# Editing a nanobody against a ParE-like toxin domain

The target was a bacterial ParE-like toxin domain-containing protein: MHLEATQTFIRRYKKLPSDIQDRAKKALELLQSNPGHPSLGHKKMAGQRDIFDLRVSQNYRITYQKIGTTAYLRKIGTHNLLRYP

The starting binder was a nanobody (VHH): QVQLVESGGGSVQAGGSLRLSCAASGNVSSIKAMGWFRQGPGKEREGVASIDSKSGSTYYTDSVKGRFTISQDNAKNTIYLQMNSLKPEDTAMYFCAGAELVVGNLLNLELYDYWGRGTQVTVSS

Predicted structure:
């Protein structure tokens, strides 16, 4: 699976605590190599076409849109981001 | 815990060539992409060329396409920038950078985690 991201996503990711950045890197690398891996905990969001959330830590999530074999990274942040994925 | 050391900068006349090298050391297995960036007098730092270390895919800013070539030697943890047909506007401090995450535009400097101290390239008319 290929990853795409906006400049805004990258800037937000770089502002996170370093341990959260490390967890995000591991989650994203696993999404690239083995998107079905259960540790990702990702779910298709109810009421959203092709929008998924991806677990980074207990409190942090990434949302992405899957189009074909590409994941378009949308947001990274605390669990509250799920209100506006 | 990654160190990047550039070499190969110098002065050259327009139309000439230079080859930059960047050796990575430390936790080099964490690096998934590397690139060359430059900052000219009074300008912001910009991406020049980058390489996805795993796939070998290369990316270039438009102003250097056909003149510059990025390459890697994974056995030496080193990347190179062959710069041909140099122009005065190529005058800049050239920086090597490394990223732990491959996502989006690999010429985006904000993606990069590790930076060298730079090597000066000066092209005289």
């Amino acid at each position: 699976m290929h990853l795409e991201a906006t400049q805004t996503f990258i800037r937000r990711y770089k502002k996170l605590p370093s341990d959260i950045q490390d967890r995000a890197k591991k989650a994203l690398e696993l999404l690239q190599s083995n998107p079905g891996h259960p540790s990702l905990g990702h779910k298709k969001m109810a009421g959203q076409r092709d929008i998924f959330d991806l677990r980074v830590s207990q409190n942090y999530r990434i949302t992405y849109q899957k189009i074909g074999t590409t994941a378009y990274l949308r947001k990274i942040g605390t669990h509250n981001l799920l209100r506006y994925p | 815990q990654v160190q990047l050391v550039e070499s190969g900068g110098g002065s050259v006349q327009a139309g000439g060539s230079l080859r930059l090298s960047c050796a990575a050391s430390g936790n080099v297995s964490s690096i998934k992409a590397m690139g060359w960036f430059r900052q000219g007098p009074g300008k912001e730092r910009e991406g020049v060329a980058s390489i996805d270390s795993k796939s070998g895919s290369t990316y270039y800013t438009d102003s250097v396409k056909g003149r510059f070539t990025i390459s890697q030697d994974n056995a030496k943890n080193t990347i190179y920038l062959q710069m041909n047909s140099l122009k005065p506007e190529d005058t800049a401090m050239y920086f090597c950078a490394g990223a732990e995450l491959v996502v989006g535009n690999l010429l985006n400097l904000e993606l990069y985690d590790y930076w060298g101290r730079g090597t000066q390239v000066t092209v005289s008319s």

The site combined a helical surface of the target, including Tyr13, Lys14, Lys25 and Leu28, with a strand around Leu3. The nanobody engaged it through its third binding loop, CDR3. Residues are numbered sequentially along each chain, not by an antibody scheme.

All structures and changes in binding described here were predicted, not measured. A script chose the replacements and made each variant from the running best, which changed only when a variant ranked higher.

## E100H

Glu100 in CDR3 formed a salt bridge with the target's Lys25 but also lay near its negatively charged Asp22. With histidine, the variant ranked lower and could not be placed reliably. Losing the acid probably cost more than easing the repulsion gained.

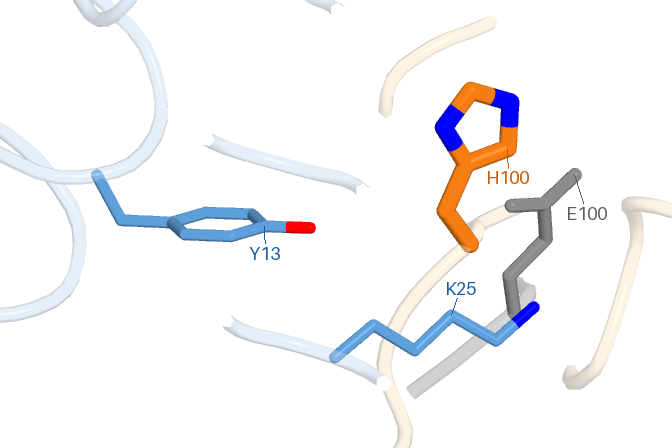
E100H beside target Tyr13 and Lys25, with the old side chain gray, the new one orange and target residues blue. Each close-up shows one of several predicted models, with close polar atoms joined by dashes; the description keeps to bonds found in a majority of the models.

## K32Y, T58A and N108S

Lys32 in CDR1 grazed target Glu29, Thr58 in CDR2 had no stable contact, and Asn108 in CDR3 hydrogen-bonded to target Gln7. The calculation disfavored the combination and left its position uncertain. Disrupting the Gln7 bond may have mattered, but the three effects could not be separated.

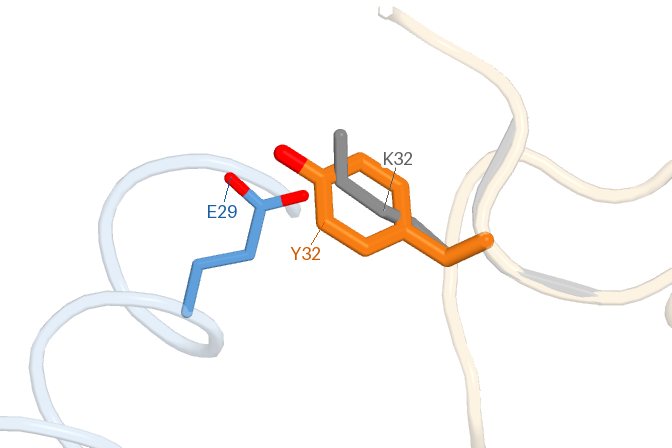
K32Y near target Glu29, with the variant overlaid on the earlier design's pose.

## D113L

Asp113 in CDR3 made a salt bridge with target Lys14. Leucine gave a poorer predicted binder with no dependable binding geometry. It cannot pair with lysine's charge, and apparently offered nothing in exchange here.

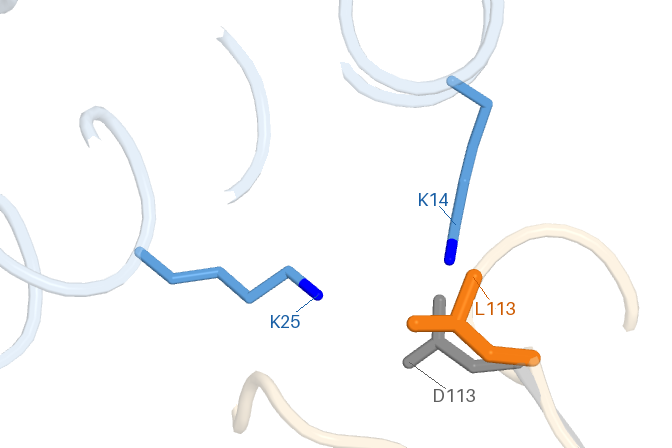
D113L near target Lys14 and Lys25, overlaid on the earlier pose.

## E100D

This replacement shortened the binder's Glu100, the partner of target Lys25, by one carbon. The ranking was essentially unchanged, so glutamate stayed. Aspartate still rested against Lys25 without the salt bridge, suggesting that negative charge here mattered more than that particular pairing.

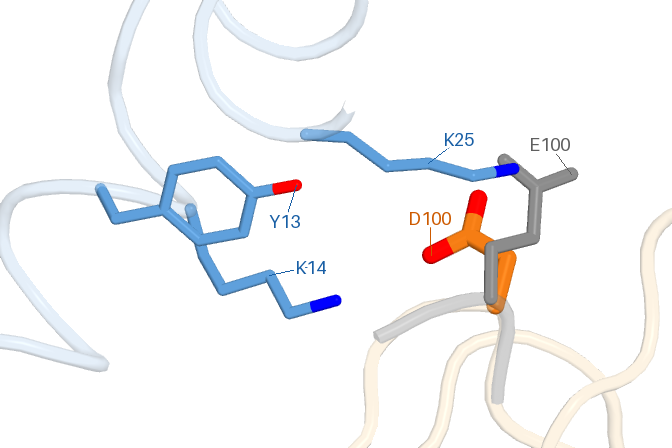
E100D with target Tyr13, Lys14 and Lys25.

## V103M

Val103 in CDR3 lay against target Leu3, Glu4 and Ala5. The modelled interface improved with methionine, and this variant became the running best.

Met103 touched target Ala5, Phe9 and Tyr13, so its longer, flexible side chain probably helped by reaching the aromatic rings. Elsewhere, the binder's Glu110 exchanged packing against target Arg11 for a hydrogen bond to Gln7, and the binder's Leu111 lost its backbone hydrogen bond to target Lys14.

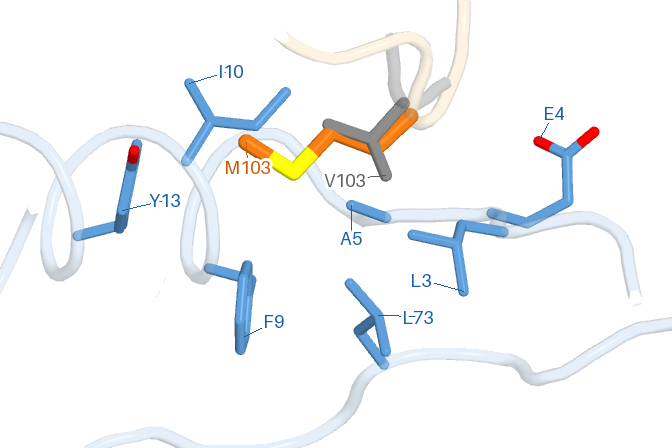
V103M among target residues including Leu3, Ala5, Phe9 and Tyr13.

## D113Y

The binder's Asp113, still paired with target Lys14, became tyrosine. This variant ranked far lower, and its placement was unresolved. A likely explanation is that the salt bridge was lost and the ring found no useful fit in this arrangement of the loop.

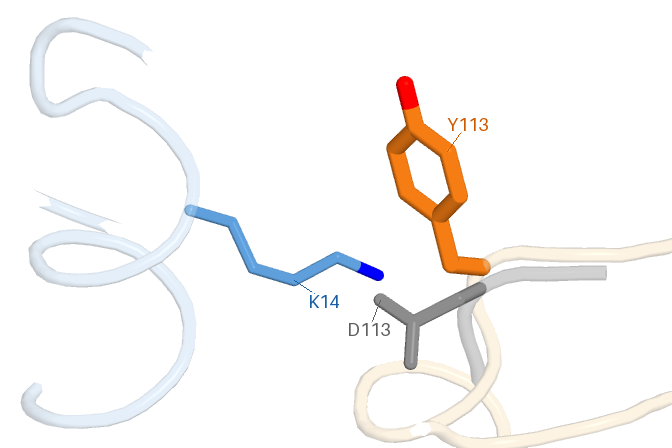
D113Y beside target Lys14.

## E100Y, V102T and G104F

In CDR3, Glu100 paired with target Lys25, Val102 brushed target Leu3 and Gln32, and Gly104 shared a backbone hydrogen bond with target Leu3. The result was a much poorer predicted binder, without a trustworthy pose. Removing the acid or crowding the strand with phenylalanine could each have contributed.

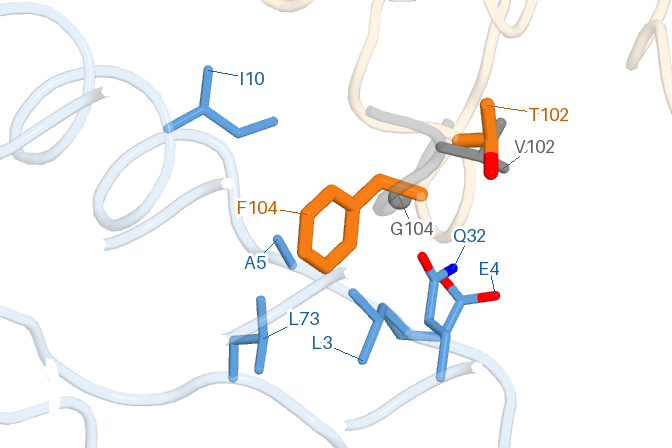
G104F and V102T near target Leu3, Glu4, Ala5 and Gln32, overlaid on the earlier pose.

## A99L

Ala99 in CDR3 had no consistent contact with the target. The calculation favored leucine, which was carried forward.

Leu99 had no consistent contact either, but the binder's Met103 gained packing against target Leu3 and a backbone hydrogen bond with Ala5. The larger side chain may have acted indirectly, by supporting the loop's shape.

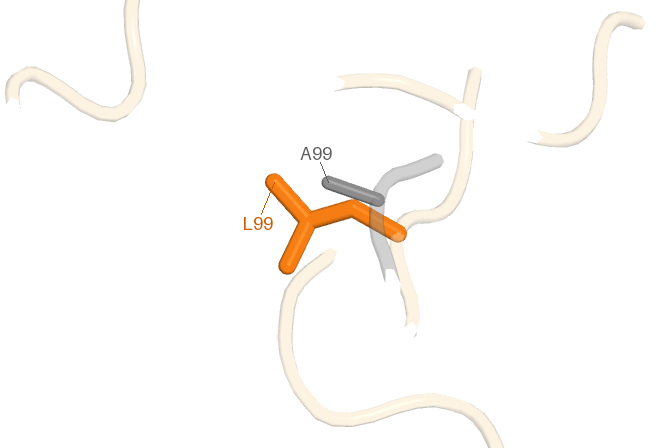
A99L, with no target residue close enough to draw.

## V102A

The backbone of the binder's Val102 now hydrogen-bonded to target Gln32. With alanine, the modelled interface deteriorated.

Ala102 only skimmed target Leu3 and Gln32. The binder's Leu101 gained contact with target Tyr13, but Met103 lost both of its newly acquired interactions. Alanine was perhaps too small to keep this stretch of CDR3 seated.

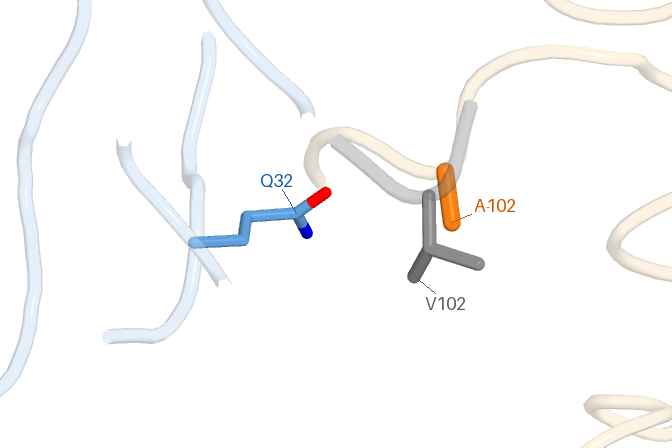
V102A beside target Gln32.

## V102P, G104S and D113Y

In the running best, Val102 bonded to target Gln32, Gly104 lightly touched target Leu3 and Glu4, and Asp113 paired with target Lys14. The variant ranked higher, and all three replacements were kept.

The pose shifted. Pro102 settled against target Leu28 and Glu29, while Ser104 met target His2 and hydrogen-bonded to the Leu3 backbone through both its own backbone and its side chain. Tyr113 lay against target Ile10 and Lys14.

The binder's Glu100 gave up its salt bridge with target Lys25 and engaged Tyr13 and Lys14. Its Lys32 gained a salt bridge with target Glu29, while its Met103 lost the Ala5 backbone bond and Tyr13 contact.

D113Y had been strongly disfavored alone, so its effect seemed to depend on its surroundings. Proline may have stiffened the loop and serine secured it to the strand in a pose that accommodated tyrosine, but no single replacement could be credited.

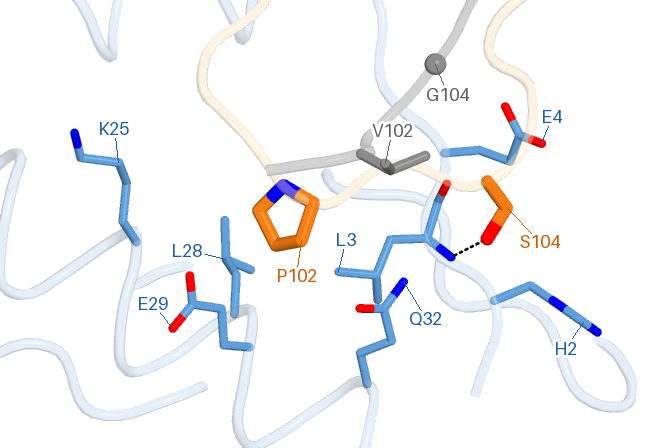
V102P and G104S with target residues including His2, Leu3, Leu28 and Glu29.

## E110Y

Glu110 in CDR3 touched target Gln7 and hydrogen-bonded to its backbone. Tyrosine was disfavored by the calculation. It kept the contact without the bond, and the binder's Ser104 lost its packing against target His2. These losses may explain the decline in this background.

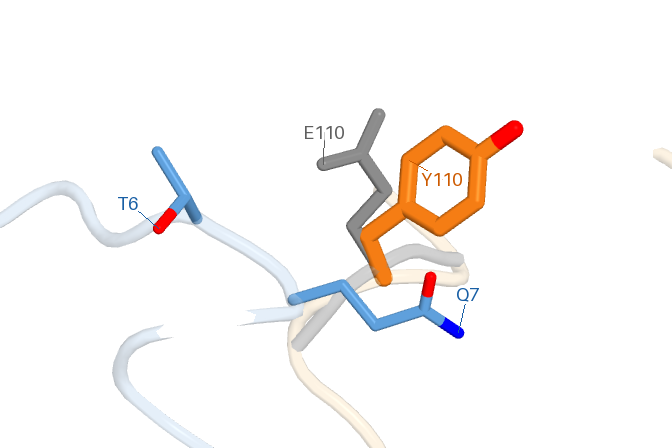
E110Y beside target Thr6 and Gln7.

## S30A, L101E and S104K

Ser30 in CDR1 grazed target Lys25. In CDR3, Leu101 nestled among target Phe9, Tyr13, Lys25 and Leu28, and Ser104 held the strand at His2 and Leu3. The ranking fell steeply, and no reliable complex emerged. Putting a charge into leucine's largely hydrophobic surroundings was a plausible cause, though it was not tested alone.

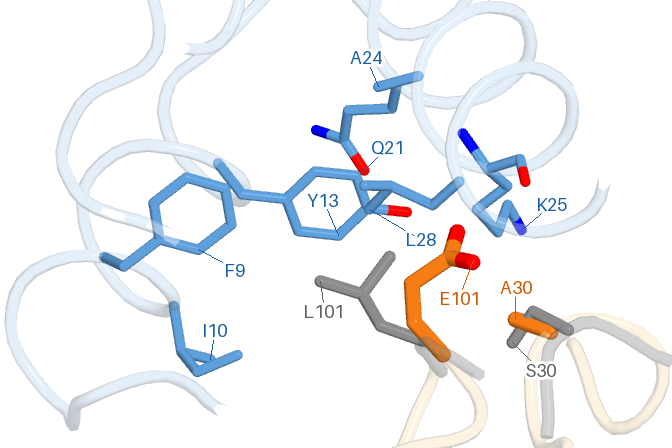
L101E and S30A near target Phe9, Tyr13, Lys25 and Leu28, overlaid on the earlier pose.

## E100T

The binder's Glu100 now hydrogen-bonded to target Tyr13 and formed a salt bridge with Lys14. Threonine made a far poorer predicted binder whose position was uncertain. Short and neutral, it probably could not sustain those interactions.

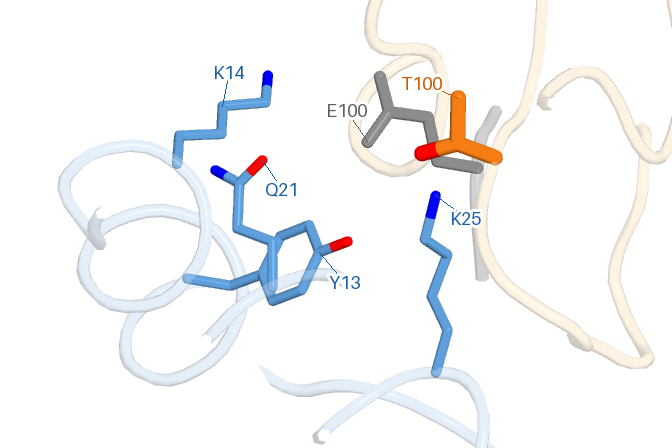
E100T with target Tyr13, Lys14, Gln21 and Lys25.

## L101K, P102A and L111F

In CDR3, Leu101 occupied the hydrophobic patch around target Tyr13, Pro102 touched target Leu28 and Glu29, and Leu111 touched target Ala5. The calculation strongly disfavored this variant and found no convincing placement. A charge at position 101 was again a suspect, although losing proline's rigidity or enlarging residue 111 could also have hurt.

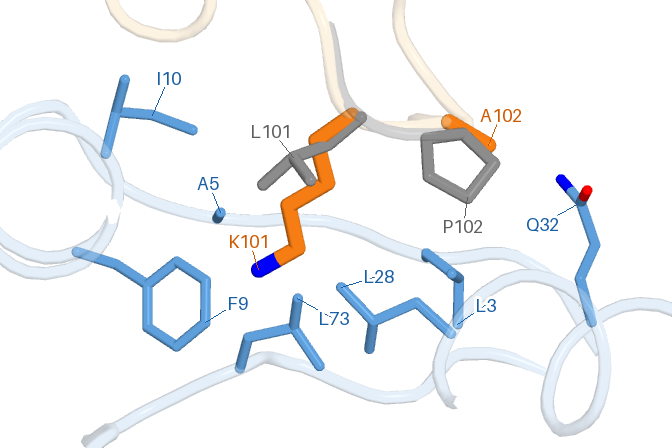
L101K and P102A near target Leu3, Phe9, Leu28 and Gln32, overlaid on the earlier pose.

## K32F

Lys32 in CDR1 formed a salt bridge with target Glu29. The variant with phenylalanine ranked higher and became the running best.

Phe32 made no lasting target contact, while the binder's Ser104 gained a hydrogen bond to target His2. The salt bridge was apparently dispensable, but the contacts did not clearly explain why phenylalanine helped.

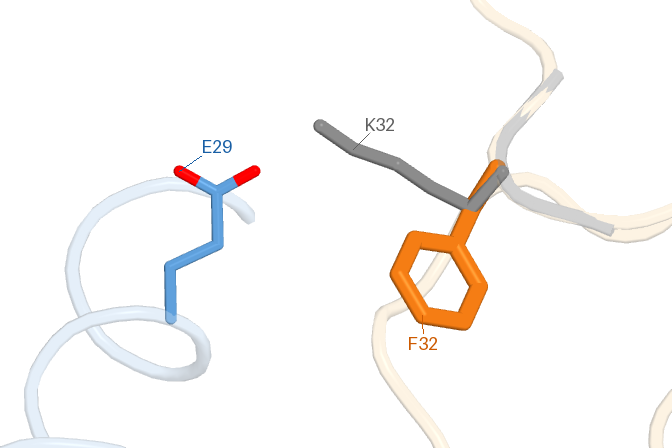
K32F beside target Glu29.

## S29K, I31L and E110Y

In CDR1, Ser29 just reached target Lys25 and Ile31 had no stable contact. Glu110 in CDR3 still bonded to the backbone of target Gln7. The modelled interface improved, and all three replacements were carried forward.

Neither Lys29 nor Leu31 steadily touched the target, and Tyr110 rested against Gln7. Since E110Y alone had ranked lower, the CDR1 replacements, including the earlier K32F, may have offset or altered its effect. The contacts did not reveal how.

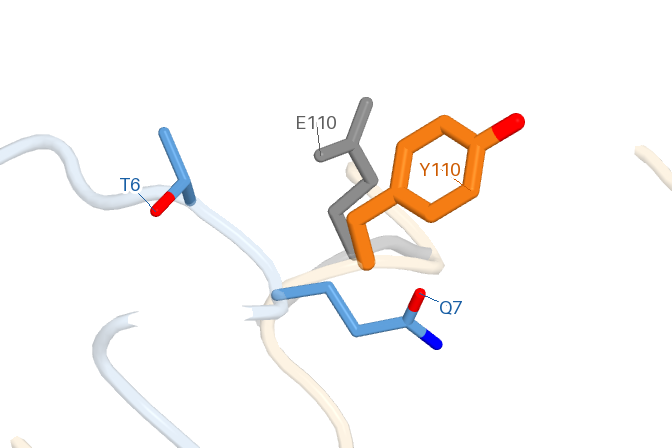
E110Y with target Thr6 and Gln7.

## E100W

The binder's Glu100 retained its hydrogen bond to target Tyr13 and salt bridge with Lys14. With tryptophan, the variant ranked far lower and had no well-defined pose. The bulky, uncharged ring was probably a poor substitute for a carboxylate between these partners.

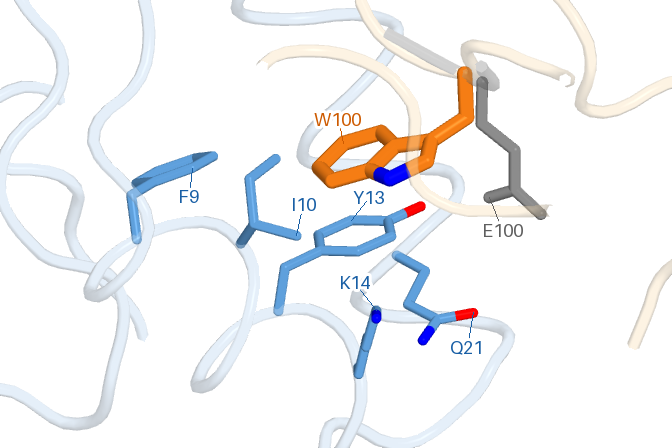
E100W among target Phe9, Ile10, Tyr13, Lys14 and Gln21.

## The final design

The overall best combined S29K, I31L, K32F, A99L, V102P, V103M, G104S, E110Y and D113Y: QVQLVESGGGSVQAGGSLRLSCAASGNVKSLFAMGWFRQGPGKEREGVASIDSKSGSTYYTDSVKGRFTISQDNAKNTIYLQMNSLKPEDTAMYFCAGLELPMSNLLNLYLYYYWGRGTQVTVSS

It was a far better predicted binder than the starting nanobody, and its interface was modelled with confidence.

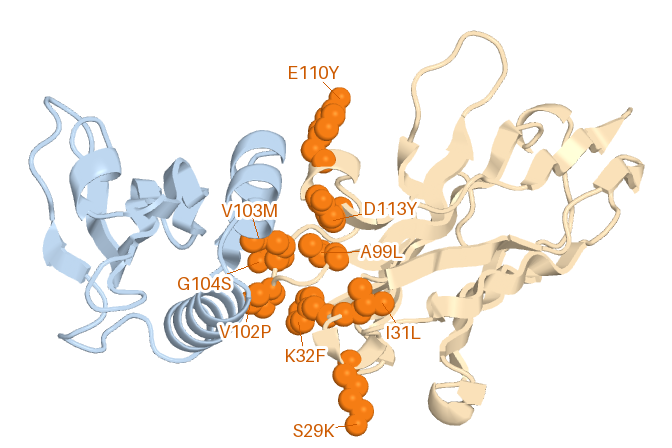
The final complex, with the target pale blue, the binder pale orange and side chains that differ from the start as orange spheres.

## What this target wants from a binder

The predictions favored an interface carried by CDR3 positions 100 to 104. Position 100 called for an acid, finally a glutamate engaging target Tyr13 and Lys14. A nonpolar run followed: Leu101 against target Tyr13, Lys25 and Leu28, Pro102 against target Leu28 and Glu29, and Met103 along target Leu3 to Ala5. Small, polar Ser104 hydrogen-bonded to the target's strand.

Around this core, the binder's Tyr110, Leu111 and Tyr113 added packing, while its Tyr114 and the backbone of Ser30 hydrogen-bonded to target Lys14 and Lys25, respectively. Hydrophobic residues at binder positions 32 and 99 were favored without steady target contact.

The calculation argued against removing the acid at 100 or trimming 102 to alanine. Charges at 101 and large side chains at 104 also looked unfavorable, though they were tried only alongside other replacements. Tyrosines at 110 and 113 each ranked lower alone yet belonged to favored combinations, so the predictions supported them only in that company.